Mutating a minibinder against a Burkholderia Cro/Cl family regulator

The target was a Cro/Cl family transcriptional regulator from the Burkholderia cepacia complex, or possibly one domain of it.

Target sequence: MDLRTYLDGERGRLVKLAEAIGAHTSDLSAWANRKRPVPIPFGWPIEIATLGVVGRLDLFSADVIRKVWPDLAQPKEIA

The site combined a largely hydrophobic helical surface with adjoining loops and several charged side chains. The binder was a 78-residue minibinder with three helices.

Starting binder sequence: SSPAEEAKAKIIAEAVKDMRPFMKKAQDFLRKKRGEKGGEGEDLEEITEEIIKLFTEEELEEMNKKGRKYLKKVLAAS

The two are predicted to dock like this:
Amino acid sequence: MDLRTYLDGERGRLVKLAEAIGAHTSDLSAWANRKRPVPIPFGWPIEIATLGVVGRLDLFSADVIRKVWPDLAQPKEIA
Amino acid sequence: SSPAEEAKAKIIAEAVKDMRPFMKKAQDFLRKKRGEKGGEGEDLEEITEEIIKLFTEEELEEMNKKGRKYLKKVLAAS
């Protein structure tokens, strides 16, 4: 589930998630609105705090996933 | 709240605490960069690349090992 959809799904999710991961609500809102990128190290905290509902594949581009989490990006193509 | 909800909240808090150094390193970089440029328009992809460069491959692997551990724990408590 994308971050904006998650935050809009229930009242108070913005404040609760921001507090859970130690981020300002203004930063989390900017990430959800794609005004600023989610910093790489926030990927795991968001995924864990949302019980896997908003994951790293939802938060980051395919290019970022290939560089930081290559085991998620593509199956191994063995020659 | 229920014992299951309290267990999940504790695991989330432990994960965030254990991962704080990685988050702080990125936040400190972004705060410094914002102060240096005074809010200039910046390429969002370039900012992301700069953050990736803050971490060695070893640091990223450590972060990922912790992430896998805590995700597994919190889902098992669900």

At the outset, binder helix 1 lay along target Pro41, Phe42, Pro45 and Ile48. Helix 2 met target Pro37, Ile40 and Lys67, and helix 3 covered target Trp44, Ile48 and Leu51. All structures and binding effects described here were computed, not measured. Each mutant was made from, and compared with, the best design so far, called the reference.

1. M23Q+N64D was predicted to be harmless but no improvement, and the starting design remained the reference. Binder Gln23 kept the methionine's contacts with target Pro41 and Phe42 but lost Pro45. Binder Asp64 still hydrogen-bonded to target Trp44, and exchanged the asparagine's bonds to target Trp69 and the Val68 backbone for a salt bridge with Arg56.

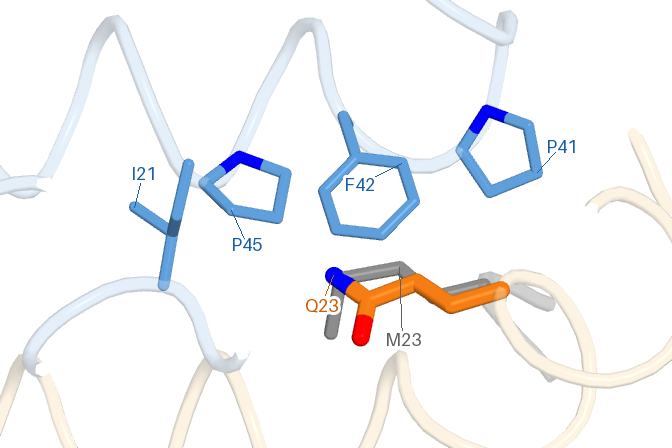
Binder M23Q, with the old side chain gray, the new one orange, and target Ile21, Pro41, Phe42 and Pro45 blue. Here and below, any dashes link polar atoms that lie close in one sampled model; some don't hold up in repeat predictions, and the text doesn't count them.

2. K8S+M19I+L30W+F55V scored far below the reference. Binder positions 8, 30 and 55 lost their hold on target Leu51, Pro39 and Pro41, respectively, while binder Ile19 kept target Trp44 but no longer reached Pro45. Thinner packing on the proline rings was a plausible cause, though no single mutation could be blamed.

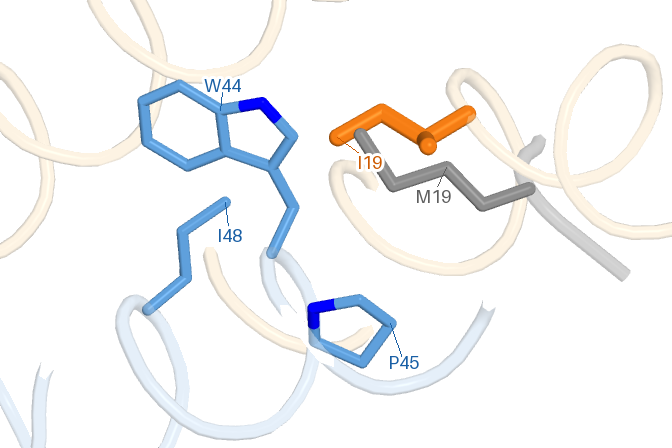
Binder M19I beside target Trp44, Pro45 and Ile48.

3. With L44N+N64D, predicted affinity rose, and this mutant became the reference. In binder helix 2, Asn44 rested on target Pro37 as the leucine had. In helix 3, Asp64 again accepted a hydrogen bond from target Trp44 and paired with Arg56, a salt bridge that neutral asparagine could not form. Since N64D had brought no net gain alongside M23Q, either that partner had masked a benefit or L44N contributed here.

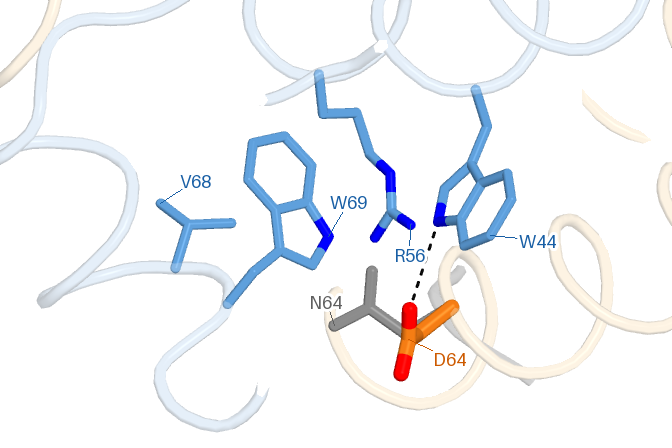
Binder N64D among target Trp44, Arg56, Val68 and Trp69.

4. I51F+I52V+L60E+R68Q was computed to be strongly unfavorable. In binder helix 2, the larger Phe51 spread from target Ile40 onto Pro39 and Pro41, but the shorter Val52 only grazed target Ile40 and Val68. The same helix lost contacts with target Pro37 and Val64, suggesting a poorer fit. Binder Glu60 brought a charge near nonpolar target Val68, while binder Gln68 stayed on target Trp44.

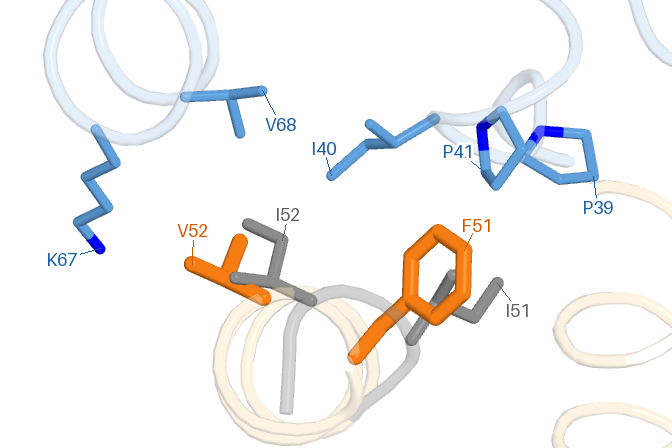
Binder I51F+I52V with target Pro39, Ile40, Pro41, Lys67 and Val68.

5. M19I+F22L+F55M+L75D was inferior by the score. Binder Ile19 held target Pro45 but lost Trp44, and binder Asp75 gave up the leucine's hydrophobic contact with target Leu51. Binder Leu22 and Met55 both stayed on target Pro41, the latter adding Ile40. The losses may have outweighed the gains, which included a hydrogen bond from binder Gln27 to target Asp27.

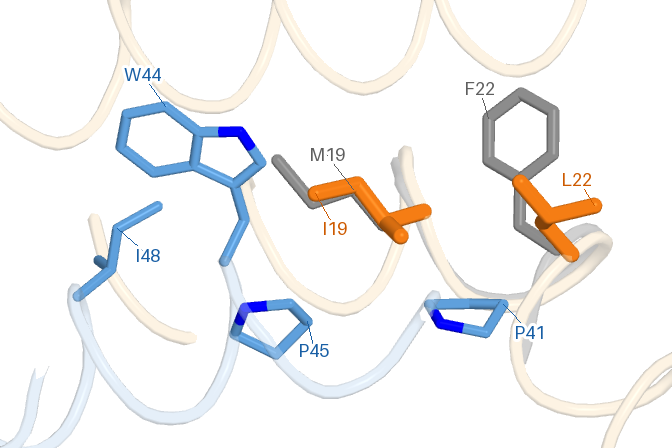
Binder M19I+F22L near target Pro41, Trp44, Pro45 and Ile48.

6. M19F+Q27M scored about level with the reference and was not kept. In binder helix 1, Phe19 preserved the methionine's contacts with both target Trp44 and Pro45, which isoleucine had not done. Binder Met27 lay against target Phe42 as the glutamine had, suggesting that this contact did not need an amide.

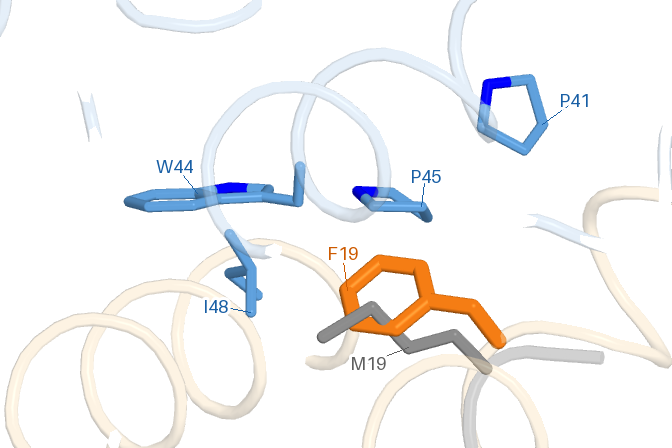
Binder M19F with target Pro41, Trp44, Pro45 and Ile48.

7. R34M+R68K left predicted affinity essentially unchanged, so the reference stood. Replacing binder Arg34 removed a positive charge near target Arg36, but also a salt bridge with target Asp27, and the two effects may have cancelled. Binder Lys68 leaned on target Trp44 much as the arginine had.

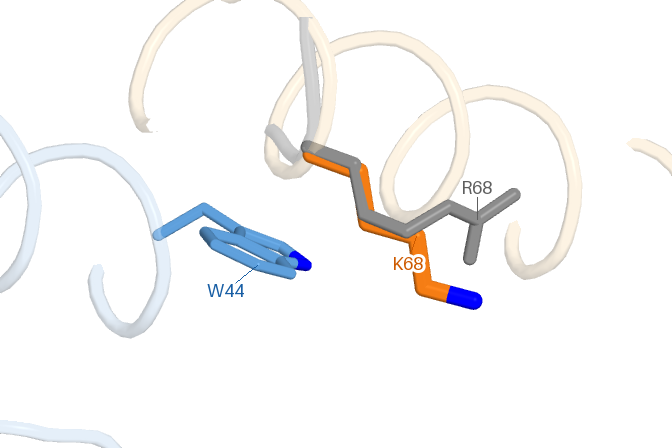
Binder R68K next to target Trp44.

8. M23E+L30K+E49Y+D64A was predicted to be very harmful. Binder Glu23 lost target Pro45 and binder Lys30 only brushed target Pro39, both placing charges where hydrophobic side chains had met prolines. Binder Tyr49 traded the salt bridge with target Lys67 for packing on it and a hydrogen bond to target Asp63. Binder Ala64 could form neither polar link to target Trp44 and Arg56. Any of these changes could have contributed.

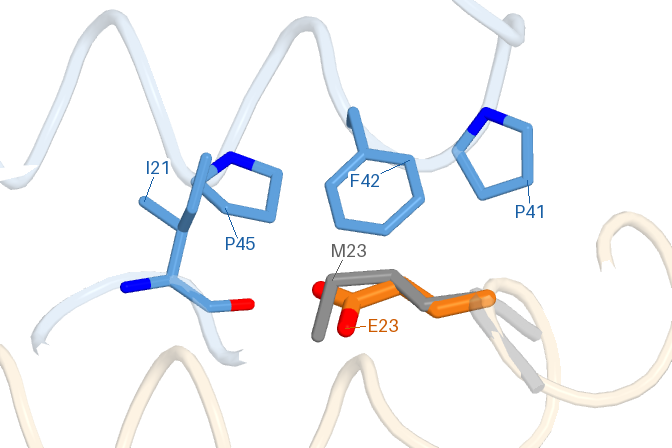
Binder M23E beside target Ile21, Pro41, Phe42 and Pro45.

9. Predicted affinity fell with L30A+D64A. Binder Ala30 no longer reached target Pro39, and binder Ala64 lost the hydrogen bond to target Trp44 and the salt bridge with Arg56. New polar contacts with target Asp27 and Arg36 appeared elsewhere, but apparently did not make up for the two truncations.

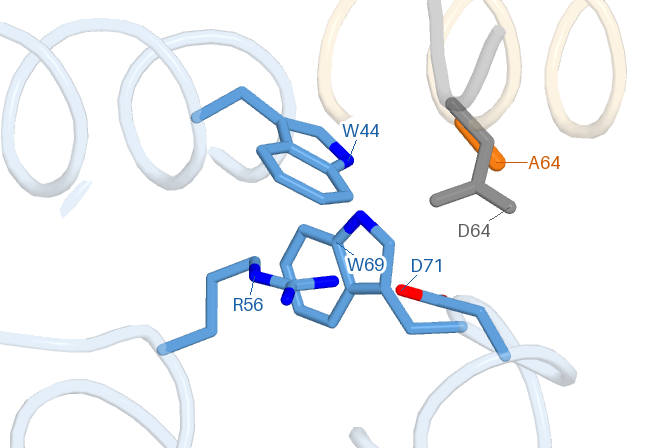
Binder D64A with target Trp44, Arg56, Trp69 and Asp71.

10. L30I+I51W+D64F+L75V scored far below the reference. The original binder residues had engaged target Pro39, Ile40, Trp44, Arg56 and Leu51, but the mutant could not be placed reliably on the target, leaving no new contacts to interpret. Crowding by the aromatic rings and loss of the binder's Asp64 carboxylate were possible causes.

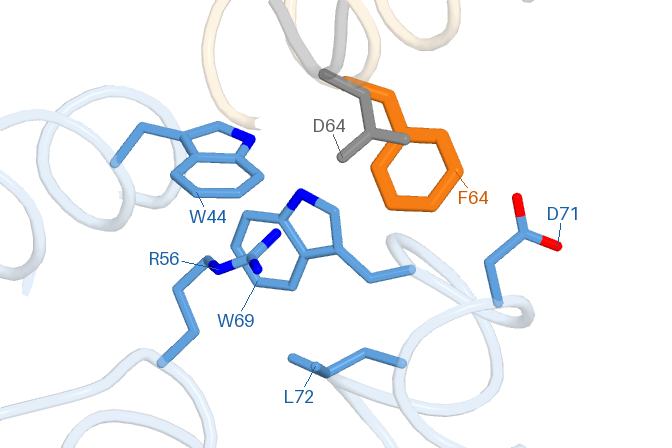
Binder D64F with target Trp44, Arg56, Trp69, Asp71 and Leu72.

11. K8V+K32R+R34M+D43T was computed to be favorable, and all four mutations entered the reference. Binder Val8 only skimmed target Leu51, where the lysine had packed, and binder positions 32 and 43 had no lasting contact before or after. Binder Met34 gave up the salt bridge with target Asp27 but removed the like charge near Arg36. Meanwhile, binder Asn44 gained packing on target Arg36 and a hydrogen bond to the backbone of target Arg34. A closer fit to this loop might explain the gain, but R34M had been neutral alongside R68K and could not be credited alone.

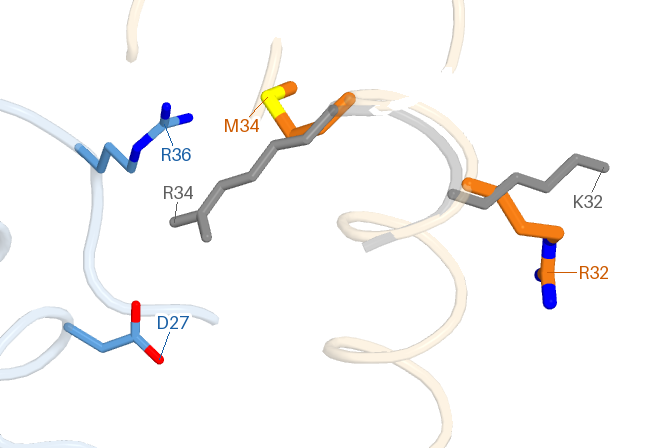
Binder R34M+K32R with target Asp27 and Arg36.

12. V16L+D64Y scored below the new reference. Binder Leu16 kept target Ile21 and added Pro45. Binder Tyr64 packed against target Trp44, Trp69 and Asp71, replacing a likely repulsion from Asp71 with a hydrogen bond. However, the aspartate's hydrogen bond to target Trp44 and salt bridge with Arg56 were gone. Those may have been worth more than the added packing, although a cost from V16L was not excluded.

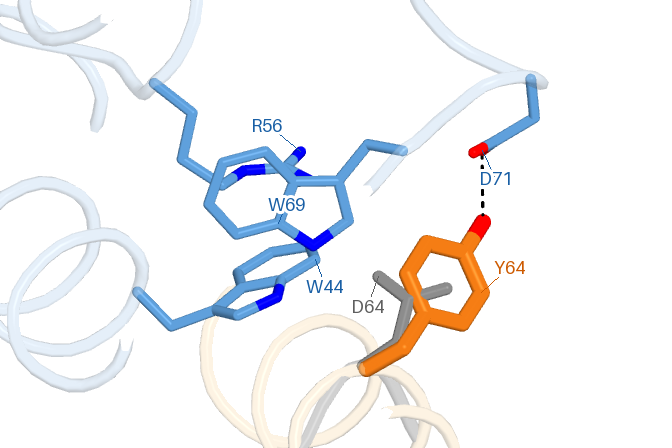
Binder D64Y among target Trp44, Arg56, Trp69 and Asp71.

13. F22L+M23F+M34E+Y70W was markedly inferior by the score. Binder positions 22, 23 and 70 kept their target partners, and binder Glu34 gained a salt bridge with target Arg36. The losses lay at unchanged residues: binder Met19 left target Trp44 and Pro45 for Pro41, and binder Ala15 lost target Ile48. The bulkier rings may have disturbed their neighbors' packing.

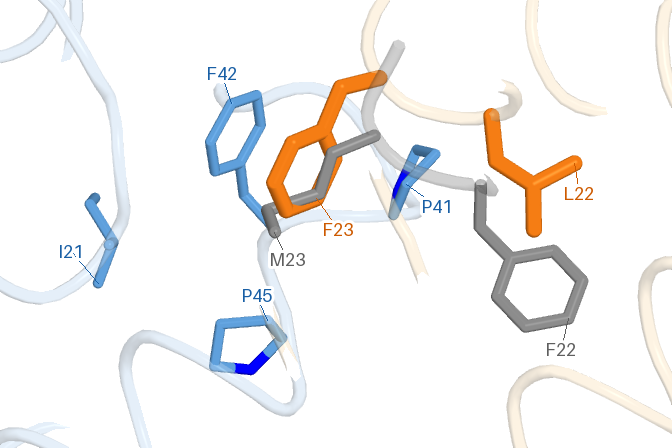
Binder M23F+F22L near target Ile21, Pro41, Phe42 and Pro45.

14. With I12F+M23I, predicted affinity fell sharply. Binder Phe12 added target Ile48 to its contact with Ala49, but binder Ala15 and Tyr70 both came off that isoleucine, as though displaced by the ring. Binder Ile23, shorter than methionine and branched near the backbone, kept target Pro41 and Phe42 but missed Pro45. The two effects could not be separated.

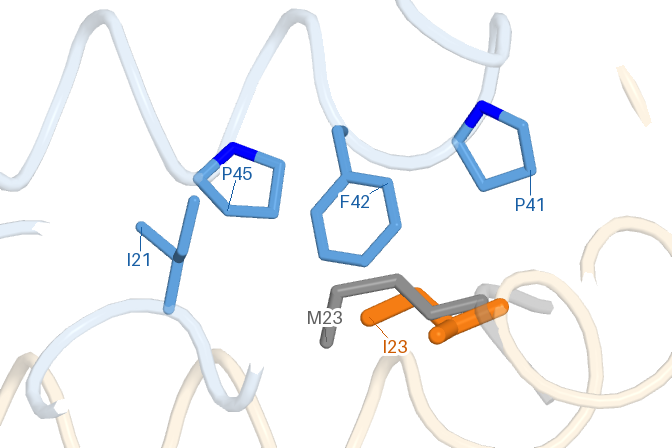
Binder M23I with target Ile21, Pro41, Phe42 and Pro45.

15. V16F+Q27E+F55R+L71E was computed to be highly unfavorable. No dependable bound arrangement emerged, so only the old contacts offered clues. Binder Val16 had touched target Ile21, binder Gln27 and Phe55 had covered target Phe42 and Pro41, and binder Leu71 had sat among target Trp44, Glu47 and Ile48. New charges probably suited these mostly nonpolar surfaces poorly.

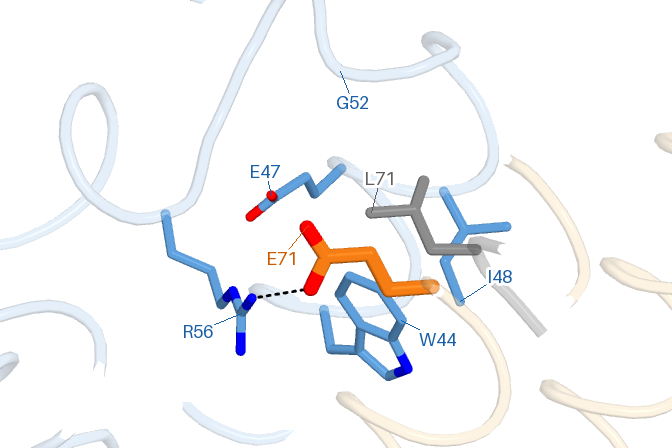
Binder L71E with target Trp44, Glu47, Ile48, Gly52 and Arg56.

16. A26F+F55Y+L60Q+Y70L scored far below the reference, and the binder shifted on the target. Binder Phe26 left target Pro41 for Pro37, Val38 and Pro39, while binder Tyr55 left it for target Ile40. Binder Gln60 remained marginal, and binder Leu70 added target Pro45 to Ile48. Binder Ala15 and Met19 lost their usual partners. A large ring in the alanine's place may have pushed helix 1 out of register.

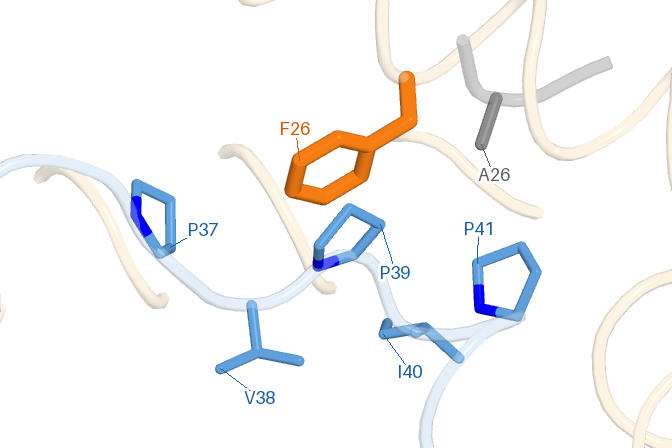
Binder A26F beside target Pro37, Val38, Pro39, Ile40 and Pro41.

17. E14A+Q27M+R32K+E49D was predicted to be harmless, without a gain, and was not carried forward. Binder positions 14 and 32 still made no stable contact. Binder Met27 kept target Phe42, and the shorter binder Asp49 preserved the salt bridge with target Lys67. Binder Glu45 came near the like-charged target Asp63 with no evident net cost.

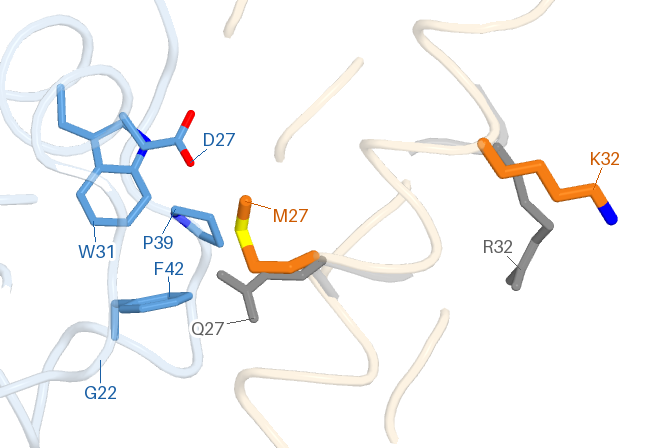
Binder Q27M+R32K with target Gly22, Asp27, Trp31, Pro39 and Phe42.

18. A26R+L71E was predicted to be severely harmful, and the mutant had no trustworthy placement on the target. Judging from the old contacts, arginine may have been too large for the space binder Ala26 had occupied against target Pro41. Glutamate in place of binder Leu71 would have put an acid beside target Glu47 and removed hydrophobic cover from Trp44 and Ile48. Neither mutation was tried alone.

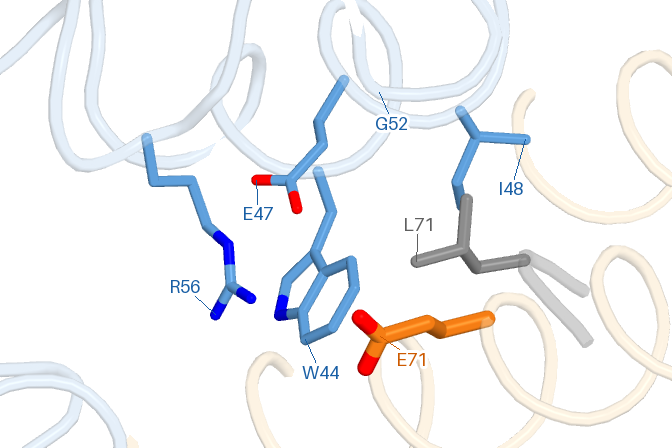
Binder L71E shown with target Trp44, Glu47, Ile48, Gly52 and Arg56.

The best design overall was mutant 11, which scored above the start and had a confidently predicted interface. It carried L44N+N64D from mutant 3 together with K8V+K32R+R34M+D43T.

Final binder sequence: SSPAEEAVAKIIAEAVKDMRPFMKKAQDFLRRKMGEKGGEGETNEEITEEIIKLFTEEELEEMDKKGRKYLKKVLAAS

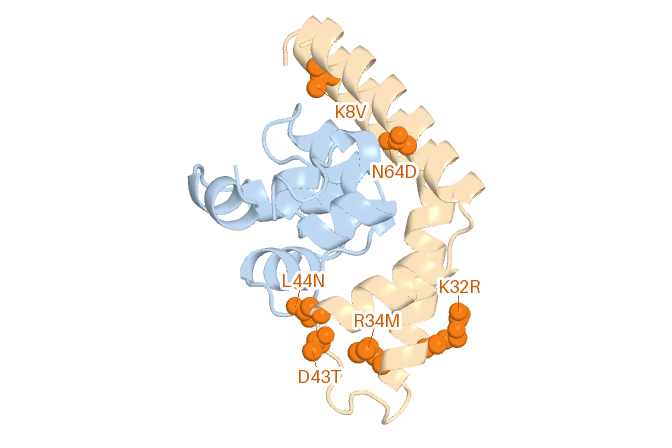
The final complex, with the target pale blue, the binder pale orange, and side chains that differ from the start as orange spheres.

Taken together, the predictions favored a closely fitted hydrophobic face. Binder Phe22, Met23, Ala26 and Phe55 surrounded target Pro41, and binder Met19 spanned target Trp44 and Pro45, a role phenylalanine also filled. Binder Ile51 and Ile52 covered target Ile40, while binder Ala15, Tyr70, Leu71, Val74 and Leu75 covered the patch formed by target Ile48 and Leu51. Because mutations always came in groups, individual preferences remained inferences: a small residue at binder position 26, a long, flexible nonpolar one at 23, and aliphatic ones at 12, 51, 52 and 71.

Around that face, the predictions favored designs with aspartate at binder position 64 to meet target Trp44 and Arg56, an acid at binder position 49 for target Lys67, and asparagine at binder position 44 against the target loop from Arg34 to Pro37. Binder position 27 accepted glutamine or methionine, and 68 accepted arginine or lysine. The predictions disfavored combinations that put charges on the hydrophobic face, shortened its packing side chains, removed binder Asp64, or added large rings at binder positions 12, 23, 26 or 51. Extra contacts at a mutated residue were a poor guide to predicted affinity when its neighbors lost theirs.